The target is a transcription factor zinc-finger domain-containing protein from Chryseobacterium.

Target sequence: MNITCDQCKETFTASGEQISFISDSRKKGMRFIMLECLSCYKSFSLNPLTMTVPVPEKTTDEDLLRCPCDSCYGLISYVEDQKPFWGCGECGSVWFTQSDLFEAIEASIKKHPYRAKVYKKKGNNFMPVPLENEPENYEETVARE

Starting minibinder sequence: SEEELLELYQEVSEFQRRYVREGRLSPRERFILLRIIAKLKGGEEPSEEEMRELARIVARVLQ

Structure prediction before any mutation:
Amino acid sequence: MNITCDQCKETFTASGEQISFISDSRKKGMRFIMLECLSCYKSFSLNPLTMTVPVPEKTTDEDLLRCPCDSCYGLISYVEDQKPFWGCGECGSVWFTQSDLFEAIEASIKKHPYRAKVYKKKGNNFMPVPLENEPENYEETVARE
Amino acid sequence: SEEELLELYQEVSEFQRRYVREGRLSPRERFILLRIIAKLKGGEEPSEEEMRELARIVARVLQ
């Protein structure tokens, strides 16, 4: 995502943190936010509602990973309780850290290689594949495991 | 006791997995159970309110 600083007129690539902040601000309907230019390090303002946030792809299920448990095709929710956790309402599985969840996904793919098609791997991390890009028969295939 | 918490964790986890697959738990009930399961996995006792909700769900499903 490229952003032009109104102070130095340079175009710079937004960091992941800046992209998340812009995306969150759009969801809140904010018409004015401040960013730090990564070229000149001065603060400048922009209207996040006029921007397209390209990554991750926006869906109603944005940022929801498929459950890695056997025979489970549920979606993982992040639950902000007193002790936050990732959990699957379909099978009741719980992970207290993303690292534990990612290890479970890795093991699931090793056991069922076709499950790799619903994850985008980046190092040791996994991102969801948009639902429209998933295999058409994913849920049926997982249900028969 | 820790043994009682572990037993409850196993029972609630099995209950959720089974009755979700049978289509007998609403989305709201699944979320309530998931939060209870997380607490139990973390070694915490559910609150009295959570235990009442659990009992209510179990009674409804098992009649």

All structures and binding effects described here are computed predictions, and none is an experimental measurement.

## Step 1: position 38

What happens when the binder's second helix takes the mutation A to R at position 38?

Predicted affinity is far lower, so the starting design remains the reference, the best design so far. A38 rests against the target's F85 and V94, whereas the arginine variant cannot be placed reliably. A long, charged side chain probably fits poorly on this hydrophobic patch.

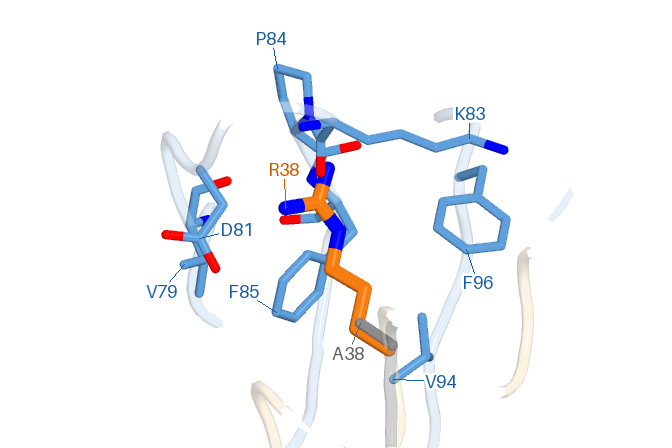
A to R at position 38, overlaid on the earlier pose near target F85 and V94, with the old side chain gray, the new one orange and target residues blue. Dashes in these pictures mark polar contacts in a single prediction; the text goes by what most predictions agree on, which may be fewer bonds.

## Step 2: position 20

How does V to A at position 20, in the first helix, compare?

The modelled interaction gets stronger, and this variant becomes the reference. Valine and alanine both lie against the target's E90, so the contacts alone do not explain the gain. The smaller side chain may let the helix settle more comfortably.

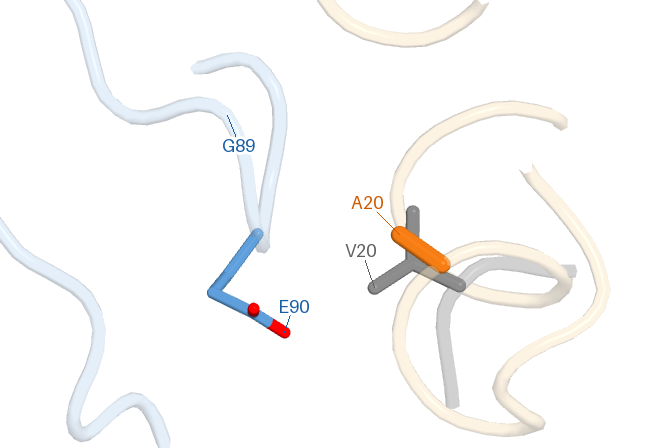
V to A at position 20, beside target G89 and E90.

## Step 3: position 38

What does A to G at position 38 do?

It makes the modelled interaction much weaker and is dropped. Glycine removes the methyl group that meets the target's F85 and V94, and no dependable binding arrangement emerges. Lost packing and a more flexible helix could both contribute.

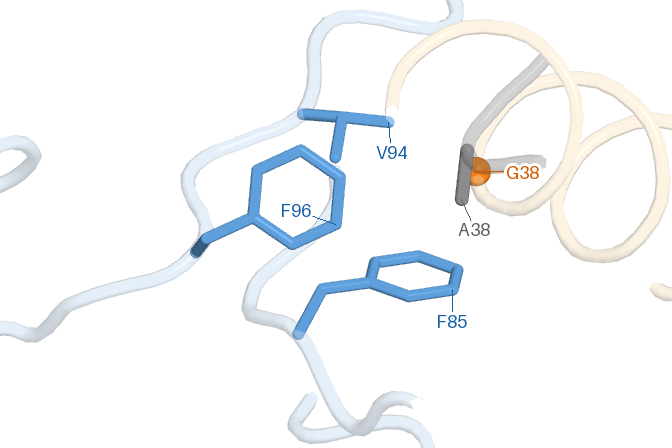
A to G at position 38, near target F85, V94 and F96.

## Step 4: positions 35 and 41

How do R to E at position 35 and K to H at position 41 fare together?

Predicted affinity is much lower, and neither is kept. In the reference's second helix, R35 forms a salt bridge with the target's D81, while K41 hydrogen-bonds to the backbone of target V94 and leans on V94 and F96. The variant's placement is uncertain. Glutamate might repel D81 and histidine might fall short of the backbone, but their effects cannot be separated.

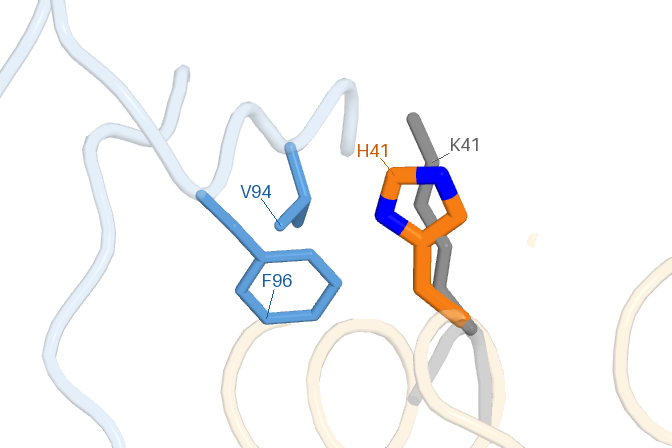
K to H at position 41, overlaid on the earlier pose by target V94 and F96.

## Step 5: positions 30 and 38

What follows from R to H at position 30 with A to Q at position 38?

The modelled interaction gets far weaker, leaving the reference unchanged. The binder's R30, in the second helix, normally touches target G89 and pairs with E90, but this variant has no trustworthy pose. Histidine is shorter and mostly uncharged, and glutamine may crowd the target's F85 and V94. Either could be responsible.

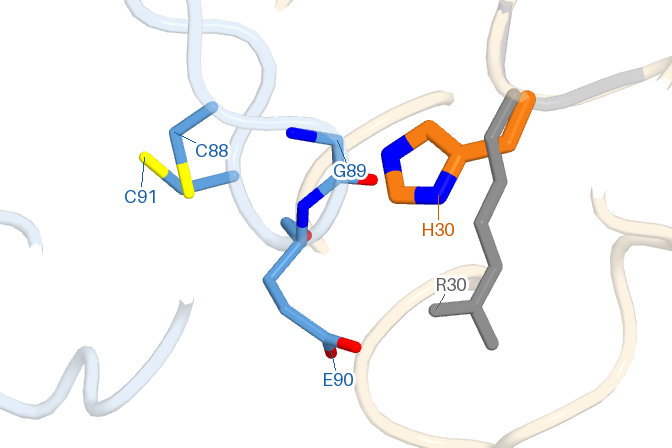
R to H at position 30, overlaid on the earlier pose near target G89 and E90.

## Step 6: position 22

Does E to Q at position 22, in the first helix, make a difference?

Predicted affinity is about the same, and the reference stays. Neither residue holds a steady contact with the target, which may be why removing the charge matters so little.

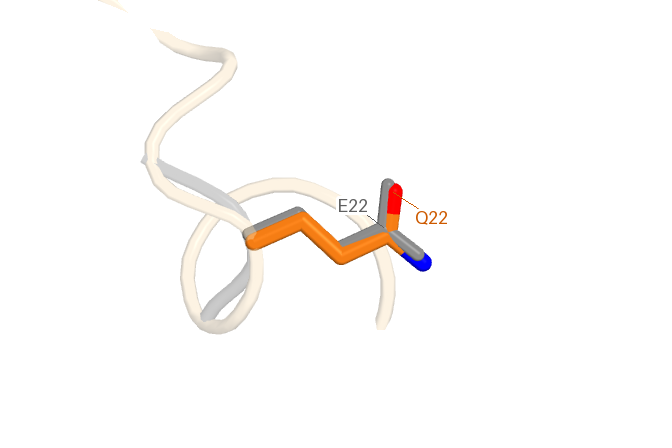
E to Q at position 22, with no target residue close enough to draw.

## Step 7: position 38

How does the design respond to A to M at position 38?

Its predicted affinity is far lower, so alanine stays. Methionine is hydrophobic, like the target's F85 and V94 that alanine touches, yet the binder cannot be positioned with confidence. Together with the arginine and glycine results, this suggests a space sized for one methyl group.

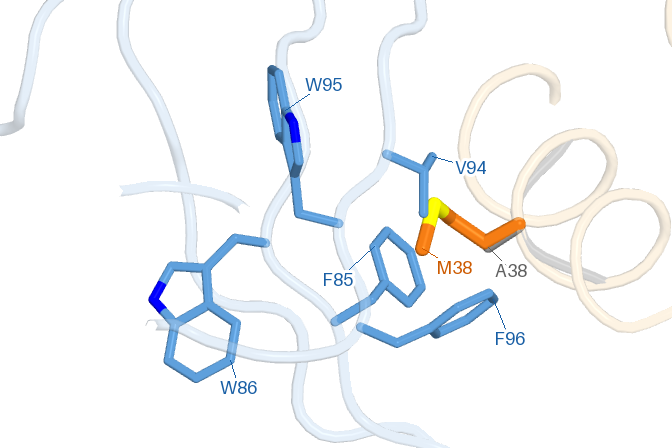
A to M at position 38, overlaid on the earlier pose near target F85, V94 and F96.

## Step 8: positions 21 and 35

What comes of R to L at position 21 plus R to F at position 35?

A much weaker modelled interaction results, and both are discarded. The binder's R21, in the first helix, only grazes target D70 and S71, while R35 pairs with D81. The variant has no reliable placement. Phenylalanine cannot form that salt bridge, a plausible cause, though the leucine may also matter.

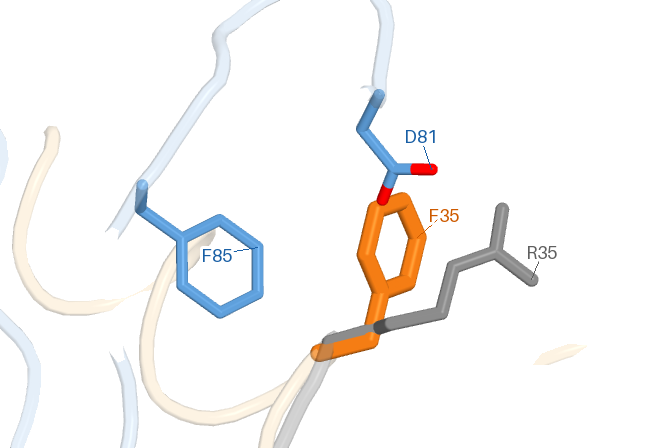
R to F at position 35, overlaid on the earlier pose by target D81 and F85.

## Step 9: position 24

What is the effect of R to K at position 24, in the loop after the binder's first helix?

The modelled interaction is essentially unchanged, and arginine is retained. The mutation preserves the positive charge, and neither side chain engages the target consistently in this pose.

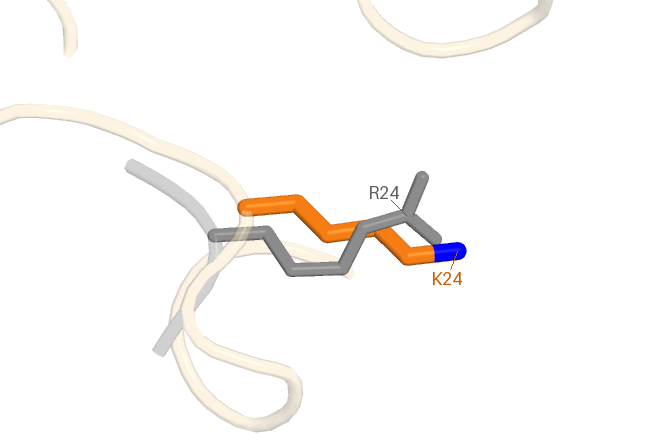
R to K at position 24, with no target residue near enough to show.

## Step 10: position 27

What about P to E at position 27, early in the second helix?

Predicted affinity is higher, making this the new reference. Proline has no lasting target contact, whereas glutamate forms a salt bridge with the target's K28 and lies against its D24, despite their like charges. The pose also shifts: binder R24 now pairs with target E36, and R60 in the third helix touches and pairs with target E17. The gain may reflect these new charge pairs collectively.

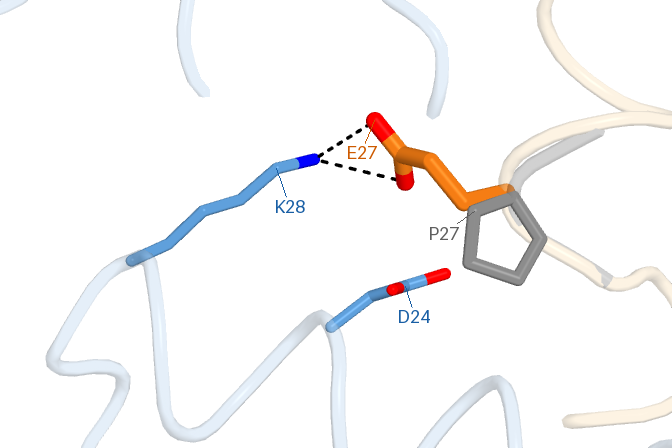
P to E at position 27 beside target D24 and K28, with the old binder overlaid on the new pose.

## Step 11: position 38

How does A to G at position 38 behave in this reference?

The modelled interaction again gets much weaker, so alanine remains. Where alanine sits against the target's F85 and V94, glycine only brushes them and F96. The binder moves, its R24 loses target E36, and its E27 leaves target D24. One methyl group seems to help seat the wider interface.

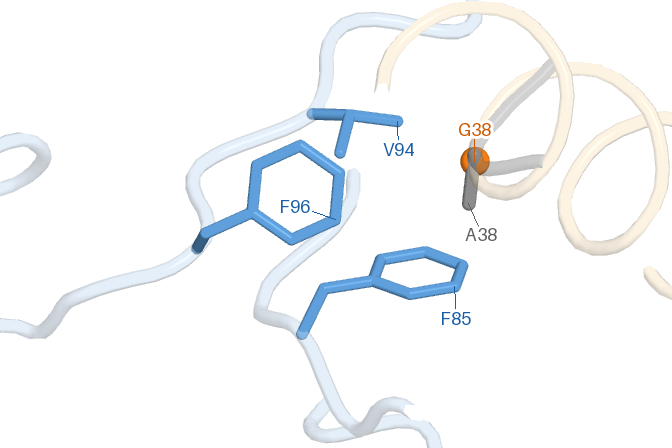
A to G at position 38, facing target F85, V94 and F96.

## Step 12: positions 27 and 38

What if E to I at position 27 accompanies A to G at position 38?

Predicted affinity is far lower, and the pair is set aside. Isoleucine cannot replace the salt bridge to target K28, glycine lacks alanine's methyl against F85 and V94, and the complex has no dependable pose. Glycine alone already causes a large loss, so this says little about isoleucine.

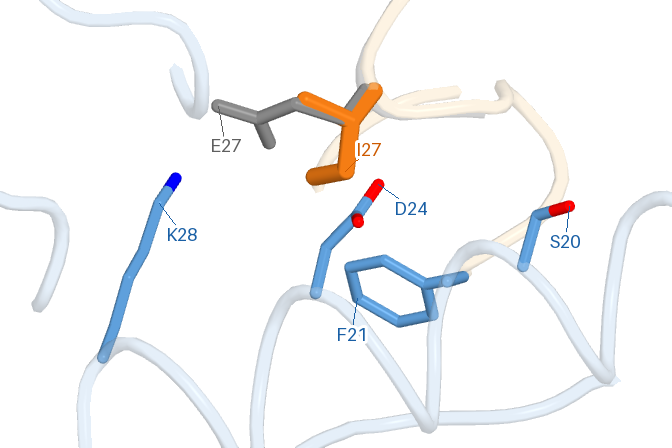
E to I at position 27, overlaid on the earlier pose near target D24 and K28.

## Step 13: positions 13 and 22

Where do S to K at position 13 and E to Q at position 22 lead?

The modelled interaction gets stronger, and both first-helix mutations enter the reference. Serine hardly reaches the target's C91, while the longer lysine lies against G92 and S93. Position 22 now hydrogen-bonds to target E36, backbone to backbone, with either residue. Binder F31 also gains contact with target S77.

Lysine's reach is a plausible explanation, but glutamine also removes a negative charge near E36. Its neutral result in step 6 comes from a different pose, so neither mutation can take sole credit.

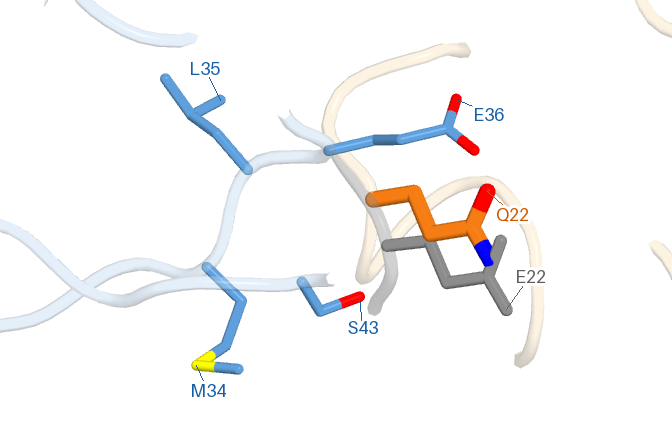
E to Q at position 22, near target M34, L35, E36 and S43.

## Step 14: position 30

How does R to W at position 30 turn out?

Predicted affinity is much lower, and arginine stays. R30 lies against the target's F21 and G89 and forms a salt bridge with E90. Tryptophan touches G89 and E90 but loses F21 and the charge pairing. Binder Q16 gains contact with G89, but Q22 and R24 both lose their links to target E36. This site appears to favor a flexible, positive side chain.

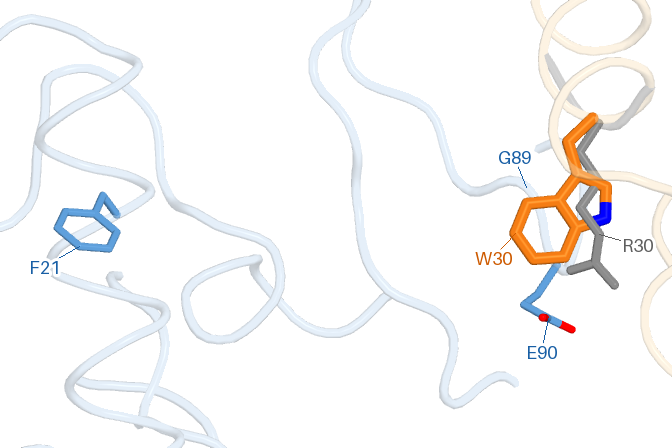
R to W at position 30, among target F21, G89 and E90.

## Step 15: position 16

What does Q to M at position 16, in the first helix, bring?

The modelled interaction stays about level, and glutamine is kept. Glutamine hydrogen-bonds to the backbone of target G89 and touches G92. Methionine rests on both, and binder R30 picks up a hydrogen bond to the G89 backbone, which may offset the one lost.

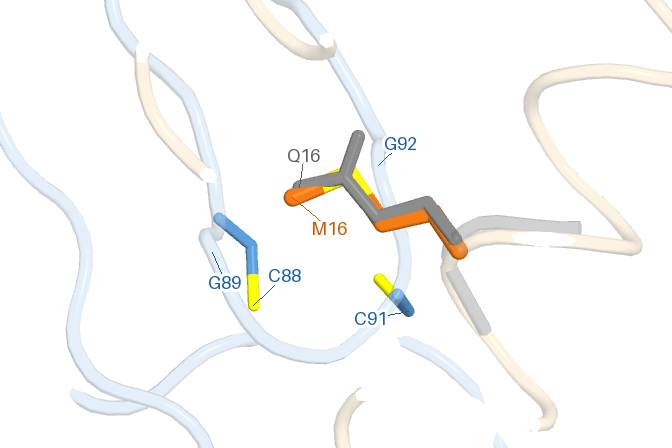
Q to M at position 16, near target G89 and G92.

## Step 16: position 20

What is the result of A to M at position 20?

The modelled interaction gets far weaker, so the mutation is dropped. Methionine keeps alanine's contact with target E90 and adds F21. However, binder R30 loses F21 and G89, pairing with target D24 close to the like-charged K28, and binder E27 loses its bridge to K28. The bulkier residue seems to displace R30, consistent with alanine also outperforming valine.

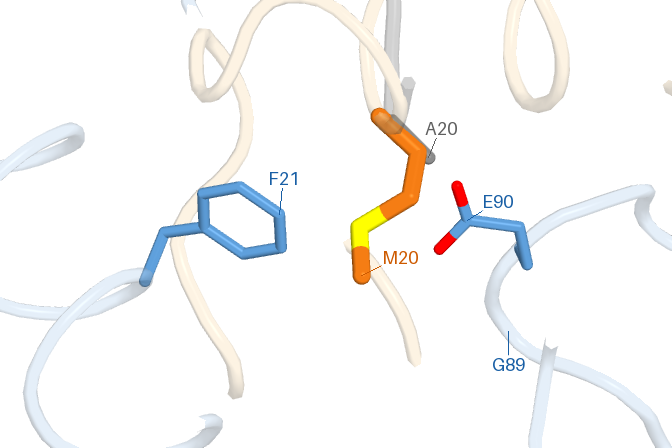
A to M at position 20, beside target F21, G89 and E90.

## Step 17: position 13

How does K to F at position 13 compare?

Predicted affinity is lower, and lysine remains. Lysine touches the target's G92 and S93, phenylalanine only G92, and binder R30 loses contact with G89. A rigid ring may follow this surface less well than a flexible chain.

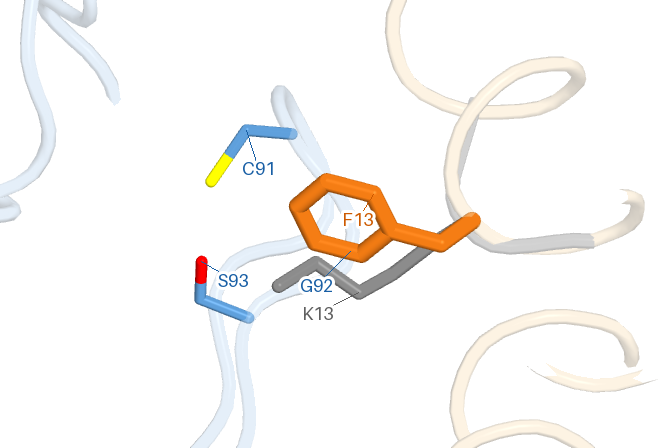
K to F at position 13, near target C91, G92 and S93.

## Step 18: position 35

What happens with R to Y at position 35?

The modelled interaction gets weaker, and the reference holds. Both residues touch target F85, but tyrosine replaces the salt bridge to D81 with a hydrogen bond and packing. Binder Q22 switches from target E36 to S43, and L34 gains V94, while R30 loses G89 and F31 loses S77. Positive charge seems preferable beside D81, which also fits the paired mutations involving glutamate and phenylalanine.

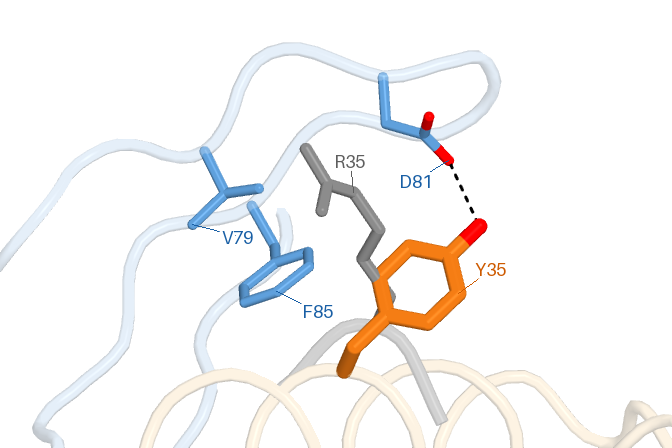
R to Y at position 35, near target V79, D81 and F85.

## What the predictions favor

The best design is the reference from step 13, with a confidently modelled interface and far higher predicted affinity than the start. It carries S to K at position 13, V to A at position 20, E to Q at position 22 and P to E at position 27.

Final sequence: SEEELLELYQEVKEFQRRYARQGRLSERERFILLRIIAKLKGGEEPSEEEMRELARIVARVLQ

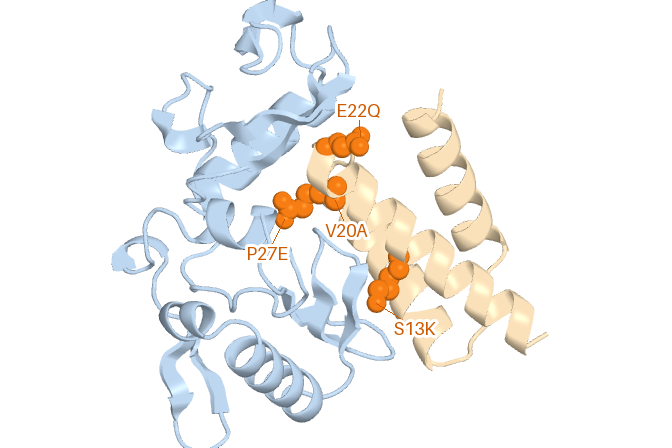
The final complex, with the target pale blue, the binder pale orange and side chains that differ from the start as orange spheres.

The binder's second helix carries much of the interface. Its F31, L34, I37 and A38 cover a surface including target V79, F85, G92 and V94, although the first three go untested. K41 reaches the backbone of target V94 and is changed only in a pair.

The predictions favor alanine at binder positions 38 and 20, arginine at 30 and 35 opposite target E90 and D81, and glutamate at 27 opposite target K28. Binder R24 and R60 add charge pairs with target E36 and E17. Lysine fares better than phenylalanine at binder position 13, while 16 accepts glutamine or methionine. The changes to avoid are glycine or a large side chain at 38, bulk at 20, and aromatic replacements for the arginines at 30 and 35.